# Nanobody substitutions against a HigA family antitoxin

Target, a bacterial HigA family addiction module antitoxin: MRISQYQLAKAINVPARRINEIVHGKRAVTPDTGLRLSRYFGLSERFWLNLQMQYDLEVTKDSLQERLDSEVKPLSCHHSKWI

Starting nanobody (VHH): QVQLVESGGGLVQAGGSLRLSCAVSGRTSSILAVGWFRQAPGKEREFVATITWSGGSTLYADSVKGRFTISRDTAKNMVFLQMNSLKIEDTALYYCAVGLLRSSPLIFLEEAYDYWGQGTQVTVSS

Modelled complex:
Amino acid sequence: MRISQYQLAKAINVPARRINEIVHGKRAVTPDTGLRLSRYFGLSERFWLNLQMQYDLEVTKDSLQERLDSEVKPLSCHHSKWI
Amino acid sequence: QVQLVESGGGLVQAGGSLRLSCAVSGRTSSILAVGWFRQAPGKEREFVATITWSGGSTLYADSVKGRFTISRDTAKNMVFLQMNSLKIEDTALYYCAVGLLRSSPLIFLEEAYDYWGQGTQVTVSS
Repeated sequence: MRISQYQLAKAINVPARRINEIVHGKRAVTPDTGLRLSRYFGLSERFWLNLQMQYDLEVTKDSLQERLDSEVKPLSCHHSKWI
Repeated sequence: QVQLVESGGGLVQAGGSLRLSCAVSGRTSSILAVGWFRQAPGKEREFVATITWSGGSTLYADSVKGRFTISRDTAKNMVFLQMNSLKIEDTALYYCAVGLLRSSPLIFLEEAYDYWGQGTQVTVSS
């Protein structure tokens, strides 16, 4: 059984454009969309938001990875200098 | 990057069982989910089941709920699809697919999967 983006949008009662934009990475799964998807599939209310969080983290690491070490020192680093 | 090898397909009588395996190699730290899709002759490829790599959460197509079980062994980089109570309509080429963390979180859609295996044939006879 295949489900199209349009059929999914109708099933969870959201605009079809929302589903298309999520699929193409132009829109995040919001709590509203996540709850609708979780109810539709019979999953925990956090299921889709947890996946969105993992996605956001990876994208952010790609853009910040090289700067993070230079811009933020771990707390333990600061402690070693003051004893 | 990621490479996939499916195995375990074959011919089985209706009501029987098969276990499909997918060996995943390459960069496993970037994997969001590993899923199974299937394509019967003359039909579009359809979602069967998926499992998240880090959390082990599962999602199933309605047509296979209660009959199929997806599982993973992260130590061996393996994903399995246990197929019980097989029906003639389960006859298809079964693909293993990997979705990366940079893909879509809608892991029941083909668009969320970046790497695909060659498929393993499952044929259910009466």

The site is mostly helical. The target presents a hydrophobic surface including Ile3, Leu8, Ile22, Val23, Phe41, Leu43, Phe47, Trp48 and Leu51, alongside polar Gln54, Glu58 and Asp62. The binder meets it mainly through CDR3 and CDR2. Numbering is sequential along each chain, not an antibody scheme.

All structures are computed, and every effect comes from comparing predicted interfaces rather than from measurement. Each candidate is made from the current lead, initially the starting nanobody, and judged against it.

## Leu100 to Gln

For the Leu100 to Gln variant, predicted binding strength stays about the same. Neither side chain at this CDR3 position makes steady contact with the target, which may explain the tolerance. A few contacts shift elsewhere, and the substitution is not kept.

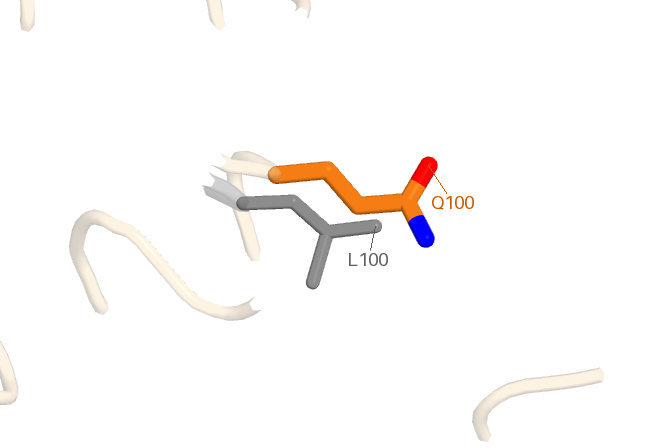
Leu100 to Gln, with old side chains gray, new ones orange and target residues blue in these close-ups, though none of the target is near enough to draw here. Only one of the repeated predictions is pictured each time, with dashes for its possible hydrogen bonds; the text counts only contacts that most of the models share.

## Leu59 to Arg, Leu101 to Val

With Leu59 to Arg and Leu101 to Val, the current lead is expected to remain the better binder. Leu59 in CDR2 rests against the target's Phe41, Leu43 and Trp48, and Leu101 in CDR3 against its Glu58. The candidate has no reliable pose. A charge in that hydrophobic patch is a plausible cause, but the pair is not separated.

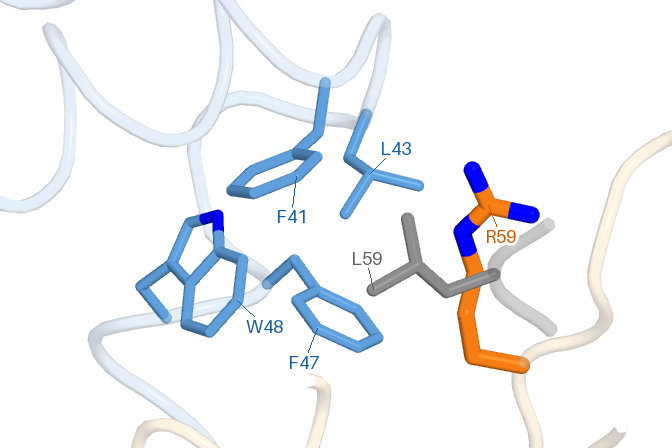
Leu59 to Arg beside target Phe41, Leu43, Phe47 and Trp48.

## Arg102 to Leu, Phe108 to Trp

Introducing Arg102 to Leu and Phe108 to Trp into CDR3 sharply lowers predicted affinity. Arg102 only grazes the target's Tyr55 and Asp62, whereas Phe108 nestles among its Ile3, Leu8, Phe41 and Trp48. Tryptophan may be too large there, though no dependable pose is available to check this.

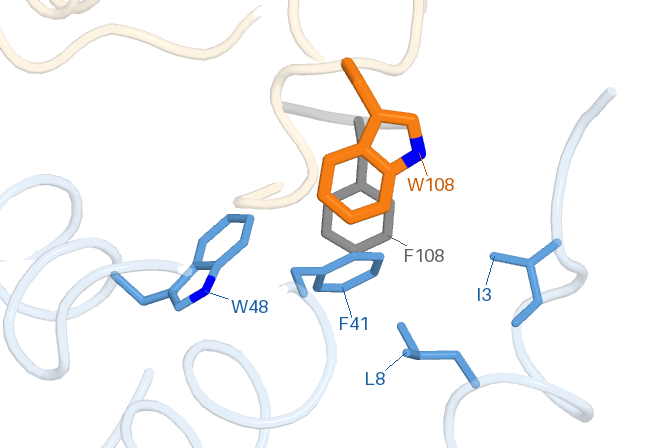
Phe108 to Trp among target Ile3, Leu8, Phe41 and Trp48.

## Leu101 to Arg, Ser104 to Thr

For the variant with Leu101 to Arg and Ser104 to Thr, predicted binding strength grows. Arg101 keeps the contact with target Glu58 and adds a salt bridge to it, while Thr104 lies against target Val23 as serine does. The bridge may help, but neither substitution is tested alone. This candidate becomes the current lead.

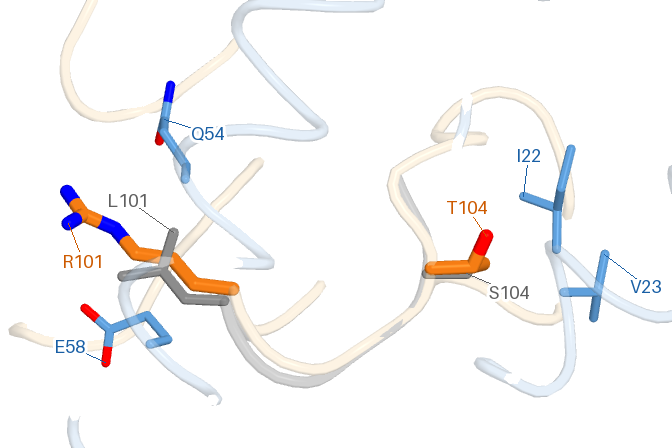
Leu101 to Arg and Ser104 to Thr with target Ile22, Val23, Gln54 and Glu58.

## Ile107 to Leu

If Ile107 becomes Leu, the current lead is predicted to bind better than the candidate. In CDR3, isoleucine reaches both Phe47 and Leu51 of the target, while leucine keeps only Leu51. The binder's Ser57 and Leu59 also lose aromatic contacts. New hydrogen bonds form elsewhere, but moving the side chain's branch point seems to loosen the fit.

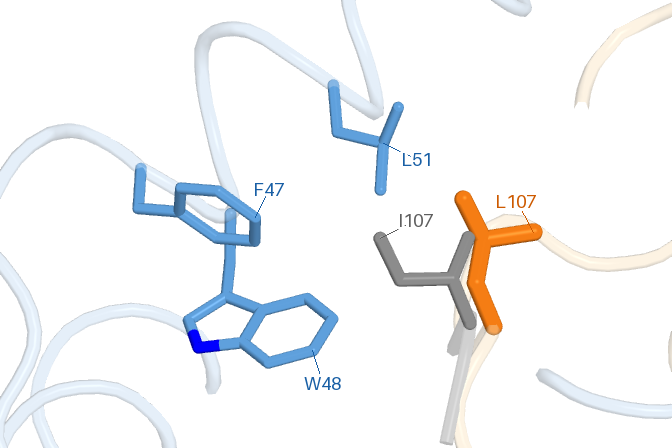
Ile107 to Leu near target Phe47, Trp48 and Leu51.

## Leu59 to Arg

Introducing Leu59 to Arg alone greatly reduces predicted affinity. Leucine's contacts with target Phe41, Leu43 and Trp48 give way to an uncertain pose. This isolates one half of the earlier pair and suggests that a long, charged side chain suits the patch poorly.

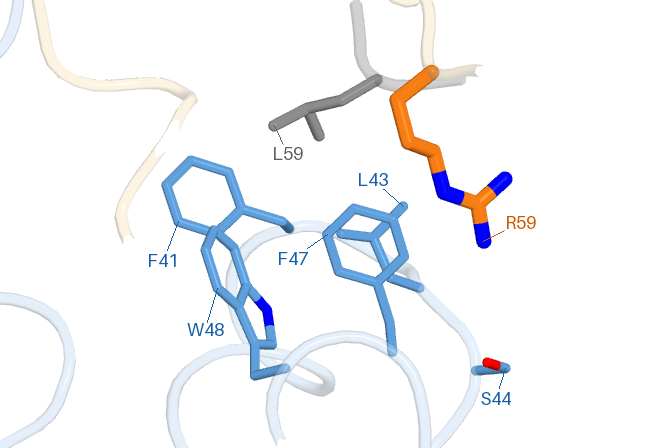
Leu59 to Arg with target Phe41, Leu43, Ser44, Phe47 and Trp48.

## Ser57 to Arg, Ser103 to Leu

With Ser57 to Arg and Ser103 to Leu, modelled binding weakens. In CDR2, Ser57 sits against target Phe47, while arginine meets target Asn50 instead. Position 103 in CDR3 merely brushes target Tyr55 either way. Losing the aromatic contact may matter, although the two effects cannot be separated.

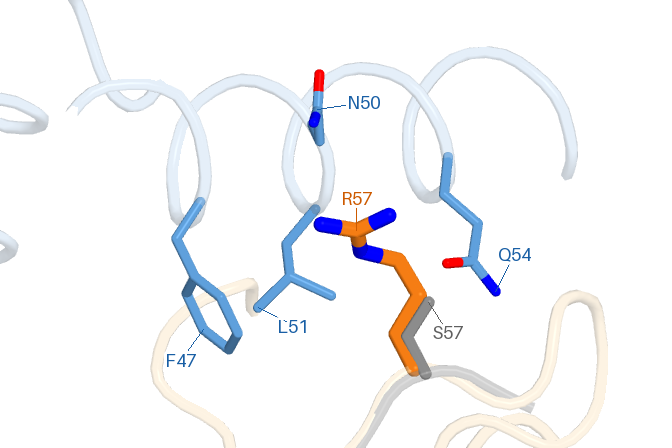
Ser57 to Arg near target Phe47, Asn50, Leu51 and Gln54, with the old binder laid onto the new pose.

## Arg101 to Met, Arg102 to Phe

If Arg101 to Met and Arg102 to Phe go ahead, the candidate is expected to fall behind the current lead. In the lead, these arginines form salt bridges with target Glu58 and Asp62, respectively. Met101 still touches Glu58, and Phe102 lies against the target's Val59 and Asp62, but both bridges disappear. Nonpolar contact may be a poor exchange on this acidic stretch.

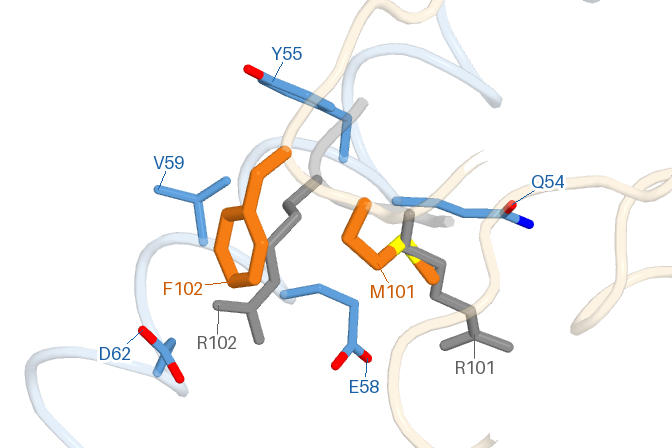
Arg101 to Met and Arg102 to Phe with target Gln54, Tyr55, Glu58, Val59 and Asp62.

## Leu59 to Trp, Thr104 to Pro

Introducing Leu59 to Trp and Thr104 to Pro cuts predicted affinity steeply, and the complex cannot be placed with confidence. Tryptophan could crowd the target's Phe41, Leu43 and Trp48, where leucine fits. Proline could instead distort CDR3 where threonine meets target Val23.

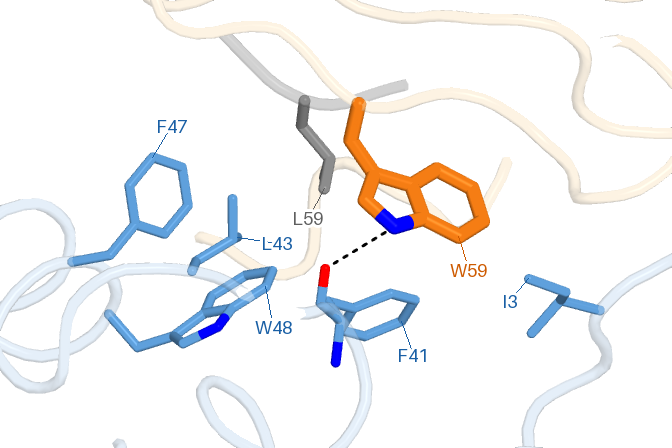
Leu59 to Trp among target Ile3, Phe41, Leu43, Phe47 and Trp48.

## Leu106 to Ile

For the Leu106 to Ile variant, computed binding strength shrinks. Leucine in CDR3 spans the target's Ile22 and Trp48, but isoleucine contacts only Ile22. Since the two are isomers, shape is the likely issue: leucine carries its branch farther from the backbone.

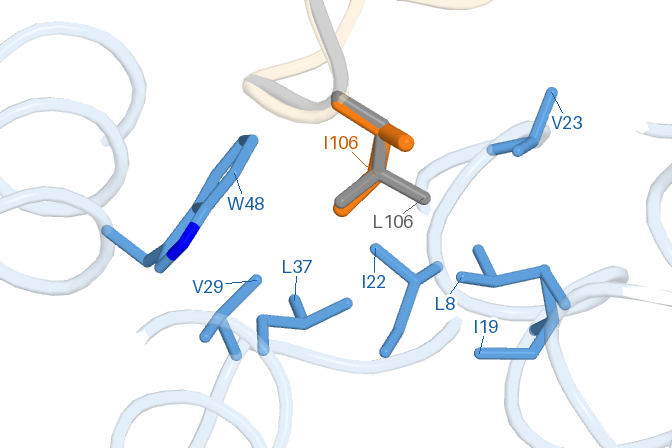
Leu106 to Ile with target Leu8, Ile19, Ile22, Val23, Val29, Leu37 and Trp48.

## Leu59 to Glu

If Leu59 becomes Glu, the current lead is predicted to be much the better binder. No trustworthy pose replaces leucine's fit against target Phe41, Leu43 and Trp48. Both charges now fare badly, probably because this nonpolar patch cannot compensate a charged group for losing water.

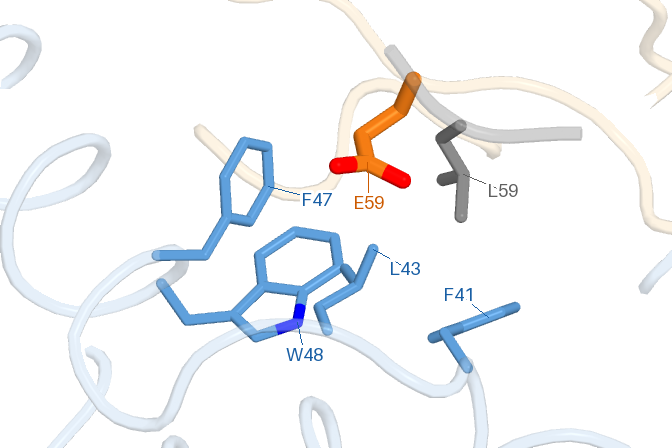
Leu59 to Glu beside target Phe41, Leu43, Phe47 and Trp48.

## Arg102 to Met

Introducing Arg102 to Met lowers predicted affinity. The salt bridge to target Asp62 is lost, and methionine only skims target Tyr55. This single substitution points to a useful role for the charge, consistent with the candidates carrying Leu or Phe here.

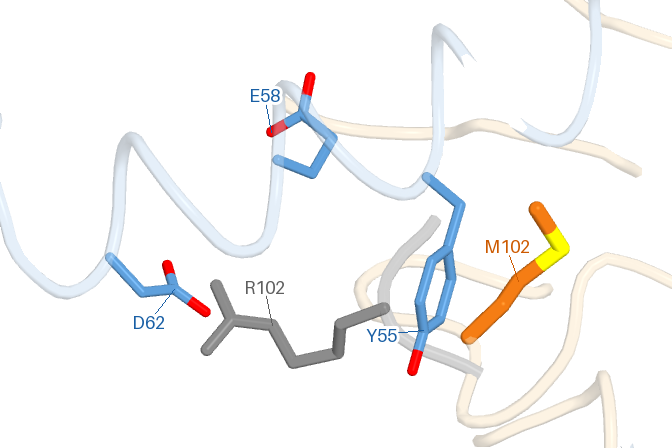
Arg102 to Met near target Tyr55, Glu58 and Asp62.

## Thr58 to Glu, Thr104 to Tyr, Pro105 to Leu

With Thr58 to Glu, Thr104 to Tyr and Pro105 to Leu, predicted binding weakens. Position 58 in CDR2 stays peripheral, and Tyr104 gives up threonine's contact with target Val23. Leu105 retains the target's Leu51 and Gln52 and adds its Val29, but the binder's Leu106 loses target Trp48. The larger residues may unsettle CDR3, though none can be singled out.

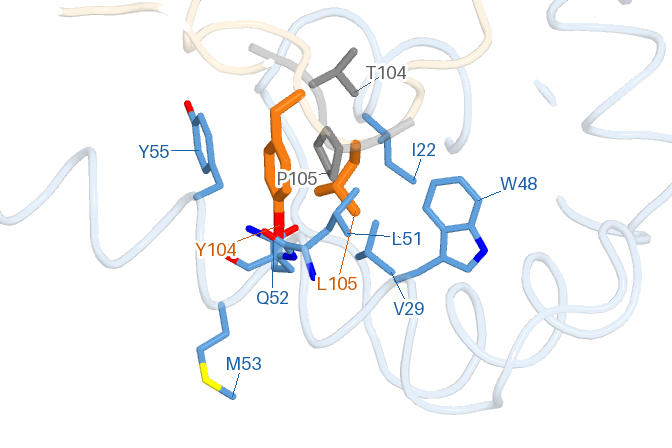
Pro105 to Leu and Thr104 to Tyr with target Ile22, Val29, Trp48, Leu51, Gln52, Met53 and Tyr55.

## Ser54 to Asp, Arg101 to Glu, Glu111 to Arg

If Ser54 to Asp, Arg101 to Glu and Glu111 to Arg go ahead, the current lead is roughly matched in predicted binding. Position 54 in CDR2 still just grazes target Gln54. Glu101 replaces a salt bridge with a like charge near target Glu58. In CDR3, Arg111 keeps target Val23 but loses the hydrogen bond to target Gln5.

New contacts from the binder's Phe47 and Phe108 to target Met1 may compensate. The bridge at 101 evidently is not essential, and the lead stays unchanged.

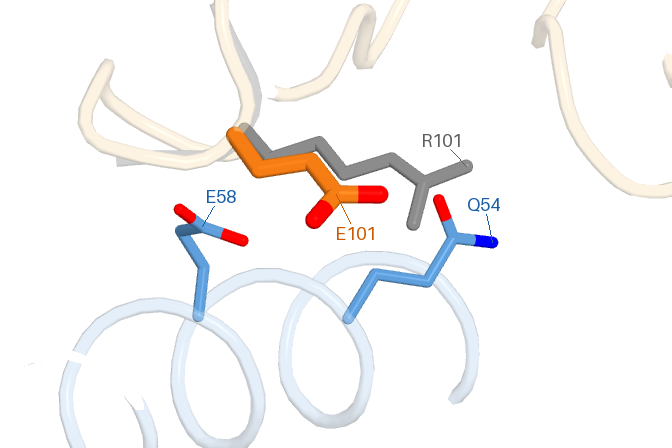
Arg101 to Glu near target Gln54 and Glu58.

## Arg101 to Pro, Thr104 to Ser, Phe108 to Val

Introducing Arg101 to Pro, Thr104 to Ser and Phe108 to Val raises predicted affinity. Pro101 lies against target Gln54 and Glu58 without a salt bridge, and Ser104 has only a light hold on target Val23. Val108 keeps target Phe41, trading the target's Leu8 and Trp48 for its Ile3.

Meanwhile, the binder's Ile107 gains target Trp48, and its Leu109 and framework Phe47 gain target Ile3. A smaller residue at 108 may let its neighbours settle closer, and proline may stiffen the loop, but the credit belongs to the set. All three carry forward into the current lead.

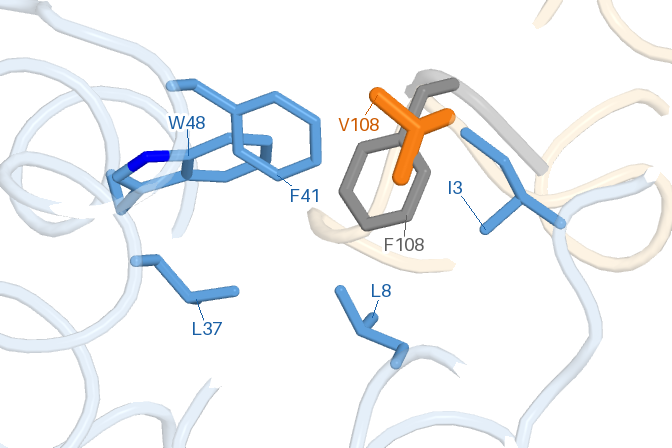
Phe108 to Val among target Ile3, Leu8, Leu37, Phe41 and Trp48.

## Ile107 to Leu, alongside Val108

For the Ile107 to Leu variant of this lead, predicted binding strength drops sharply. Isoleucine now touches the target's Phe47, Trp48 and Leu51, and leucine again retains only Leu51. The binder's Phe47 also parts from target Ile3. The penalty may be greater than before because more of the interface depends on this residue.

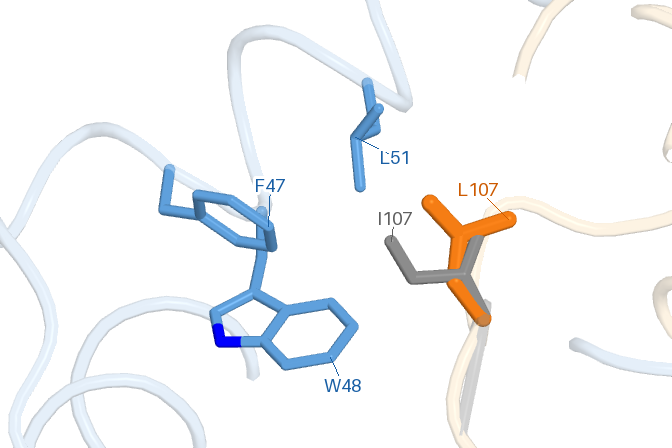
Ile107 to Leu beside target Phe47, Trp48 and Leu51.

## Ser103 to Asp, Ser104 to Thr, Leu109 to Lys

With Ser103 to Asp, Ser104 to Thr and Leu109 to Lys, the current lead is expected to bind far better than the candidate, whose pose is unresolved. Both serines touch the target only lightly, while Leu109 in CDR3 covers its Ile3, Ser4, Gln5 and Leu8. Charging that close-fitting position is a likely cause, though it is not isolated.

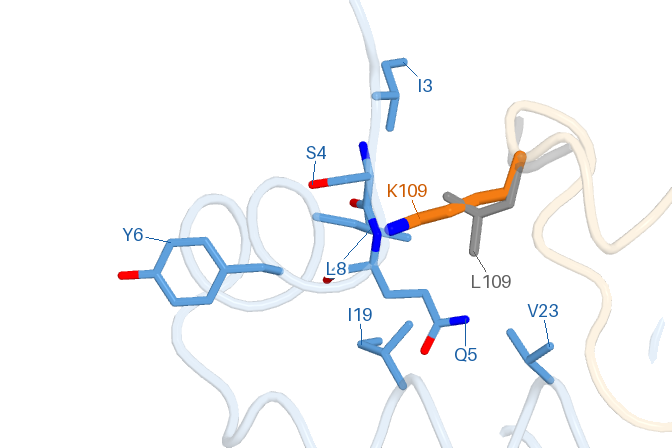
Leu109 to Lys with target Ile3, Ser4, Gln5, Tyr6, Leu8, Ile19 and Val23, the variant laid onto the earlier design's pose.

## Leu32 to Arg

Introducing Leu32 to Arg into CDR1 increases predicted affinity. Leucine contacts target Leu51 and Gln54, while arginine keeps Leu51 and adds a hydrogen bond to its backbone. Arginine's hydrocarbon stem and polar tip plausibly serve both roles. Elsewhere, the binder's Ser104 closes on target Val23, and its Glu46 loses a hydrogen bond to target Met1. This candidate becomes the current lead.

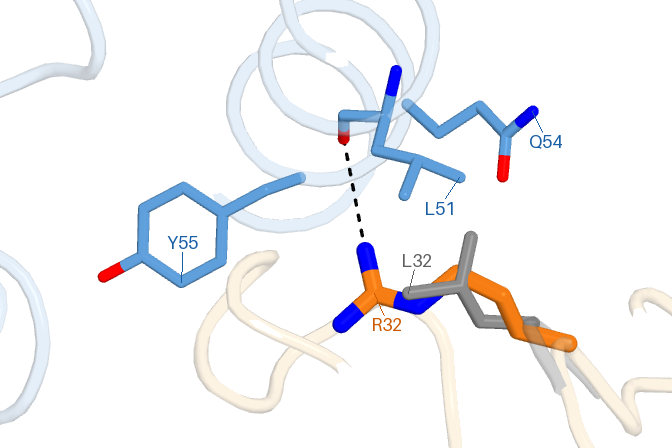
Leu32 to Arg near target Leu51, Gln54 and Tyr55.

## The final design

The best design overall: QVQLVESGGGLVQAGGSLRLSCAVSGRTSSIRAVGWFRQAPGKEREFVATITWSGGSTLYADSVKGRFTISRDTAKNMVFLQMNSLKIEDTALYYCAVGLPRSSPLIVLEEAYDYWGQGTQVTVSS

It differs from the start by Leu32 to Arg, Leu101 to Pro and Phe108 to Val, with position 104 back at serine. It is predicted to bind far better than the starting nanobody, through a confidently modelled interface.

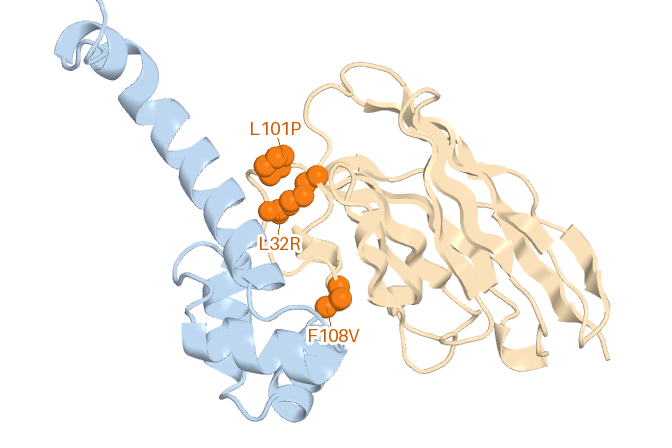
The final complex, with the target pale blue, the binder pale orange and side chains that differ from the start as orange spheres.

## What this target wants

The predictions favor closely fitted aliphatic side chains over the target's hydrophobic surface. Binder Leu59 covers target Phe41, Leu43, Phe47 and Trp48. In CDR3, Leu106 meets the target's Ile19, Ile22 and Trp48, and Ile107 meets its Phe47, Trp48 and Leu51. Pro105, Val108 and Leu109 extend the contact, although their support comes from combined substitutions.

Around that core, the predictions favor binder Arg32 at the backbone of target Leu51 and binder Arg102 paired with target Asp62. Position 104 does well with Ser or Thr, and 101 needs no positive charge.

The clearest things to avoid are charge at 59, swapping leucine and isoleucine at 106 or 107, and removing the charge at 102. Bulky residues at 59, 104 or 108 and lysine at 109 are also suspect, though each appears only in combination.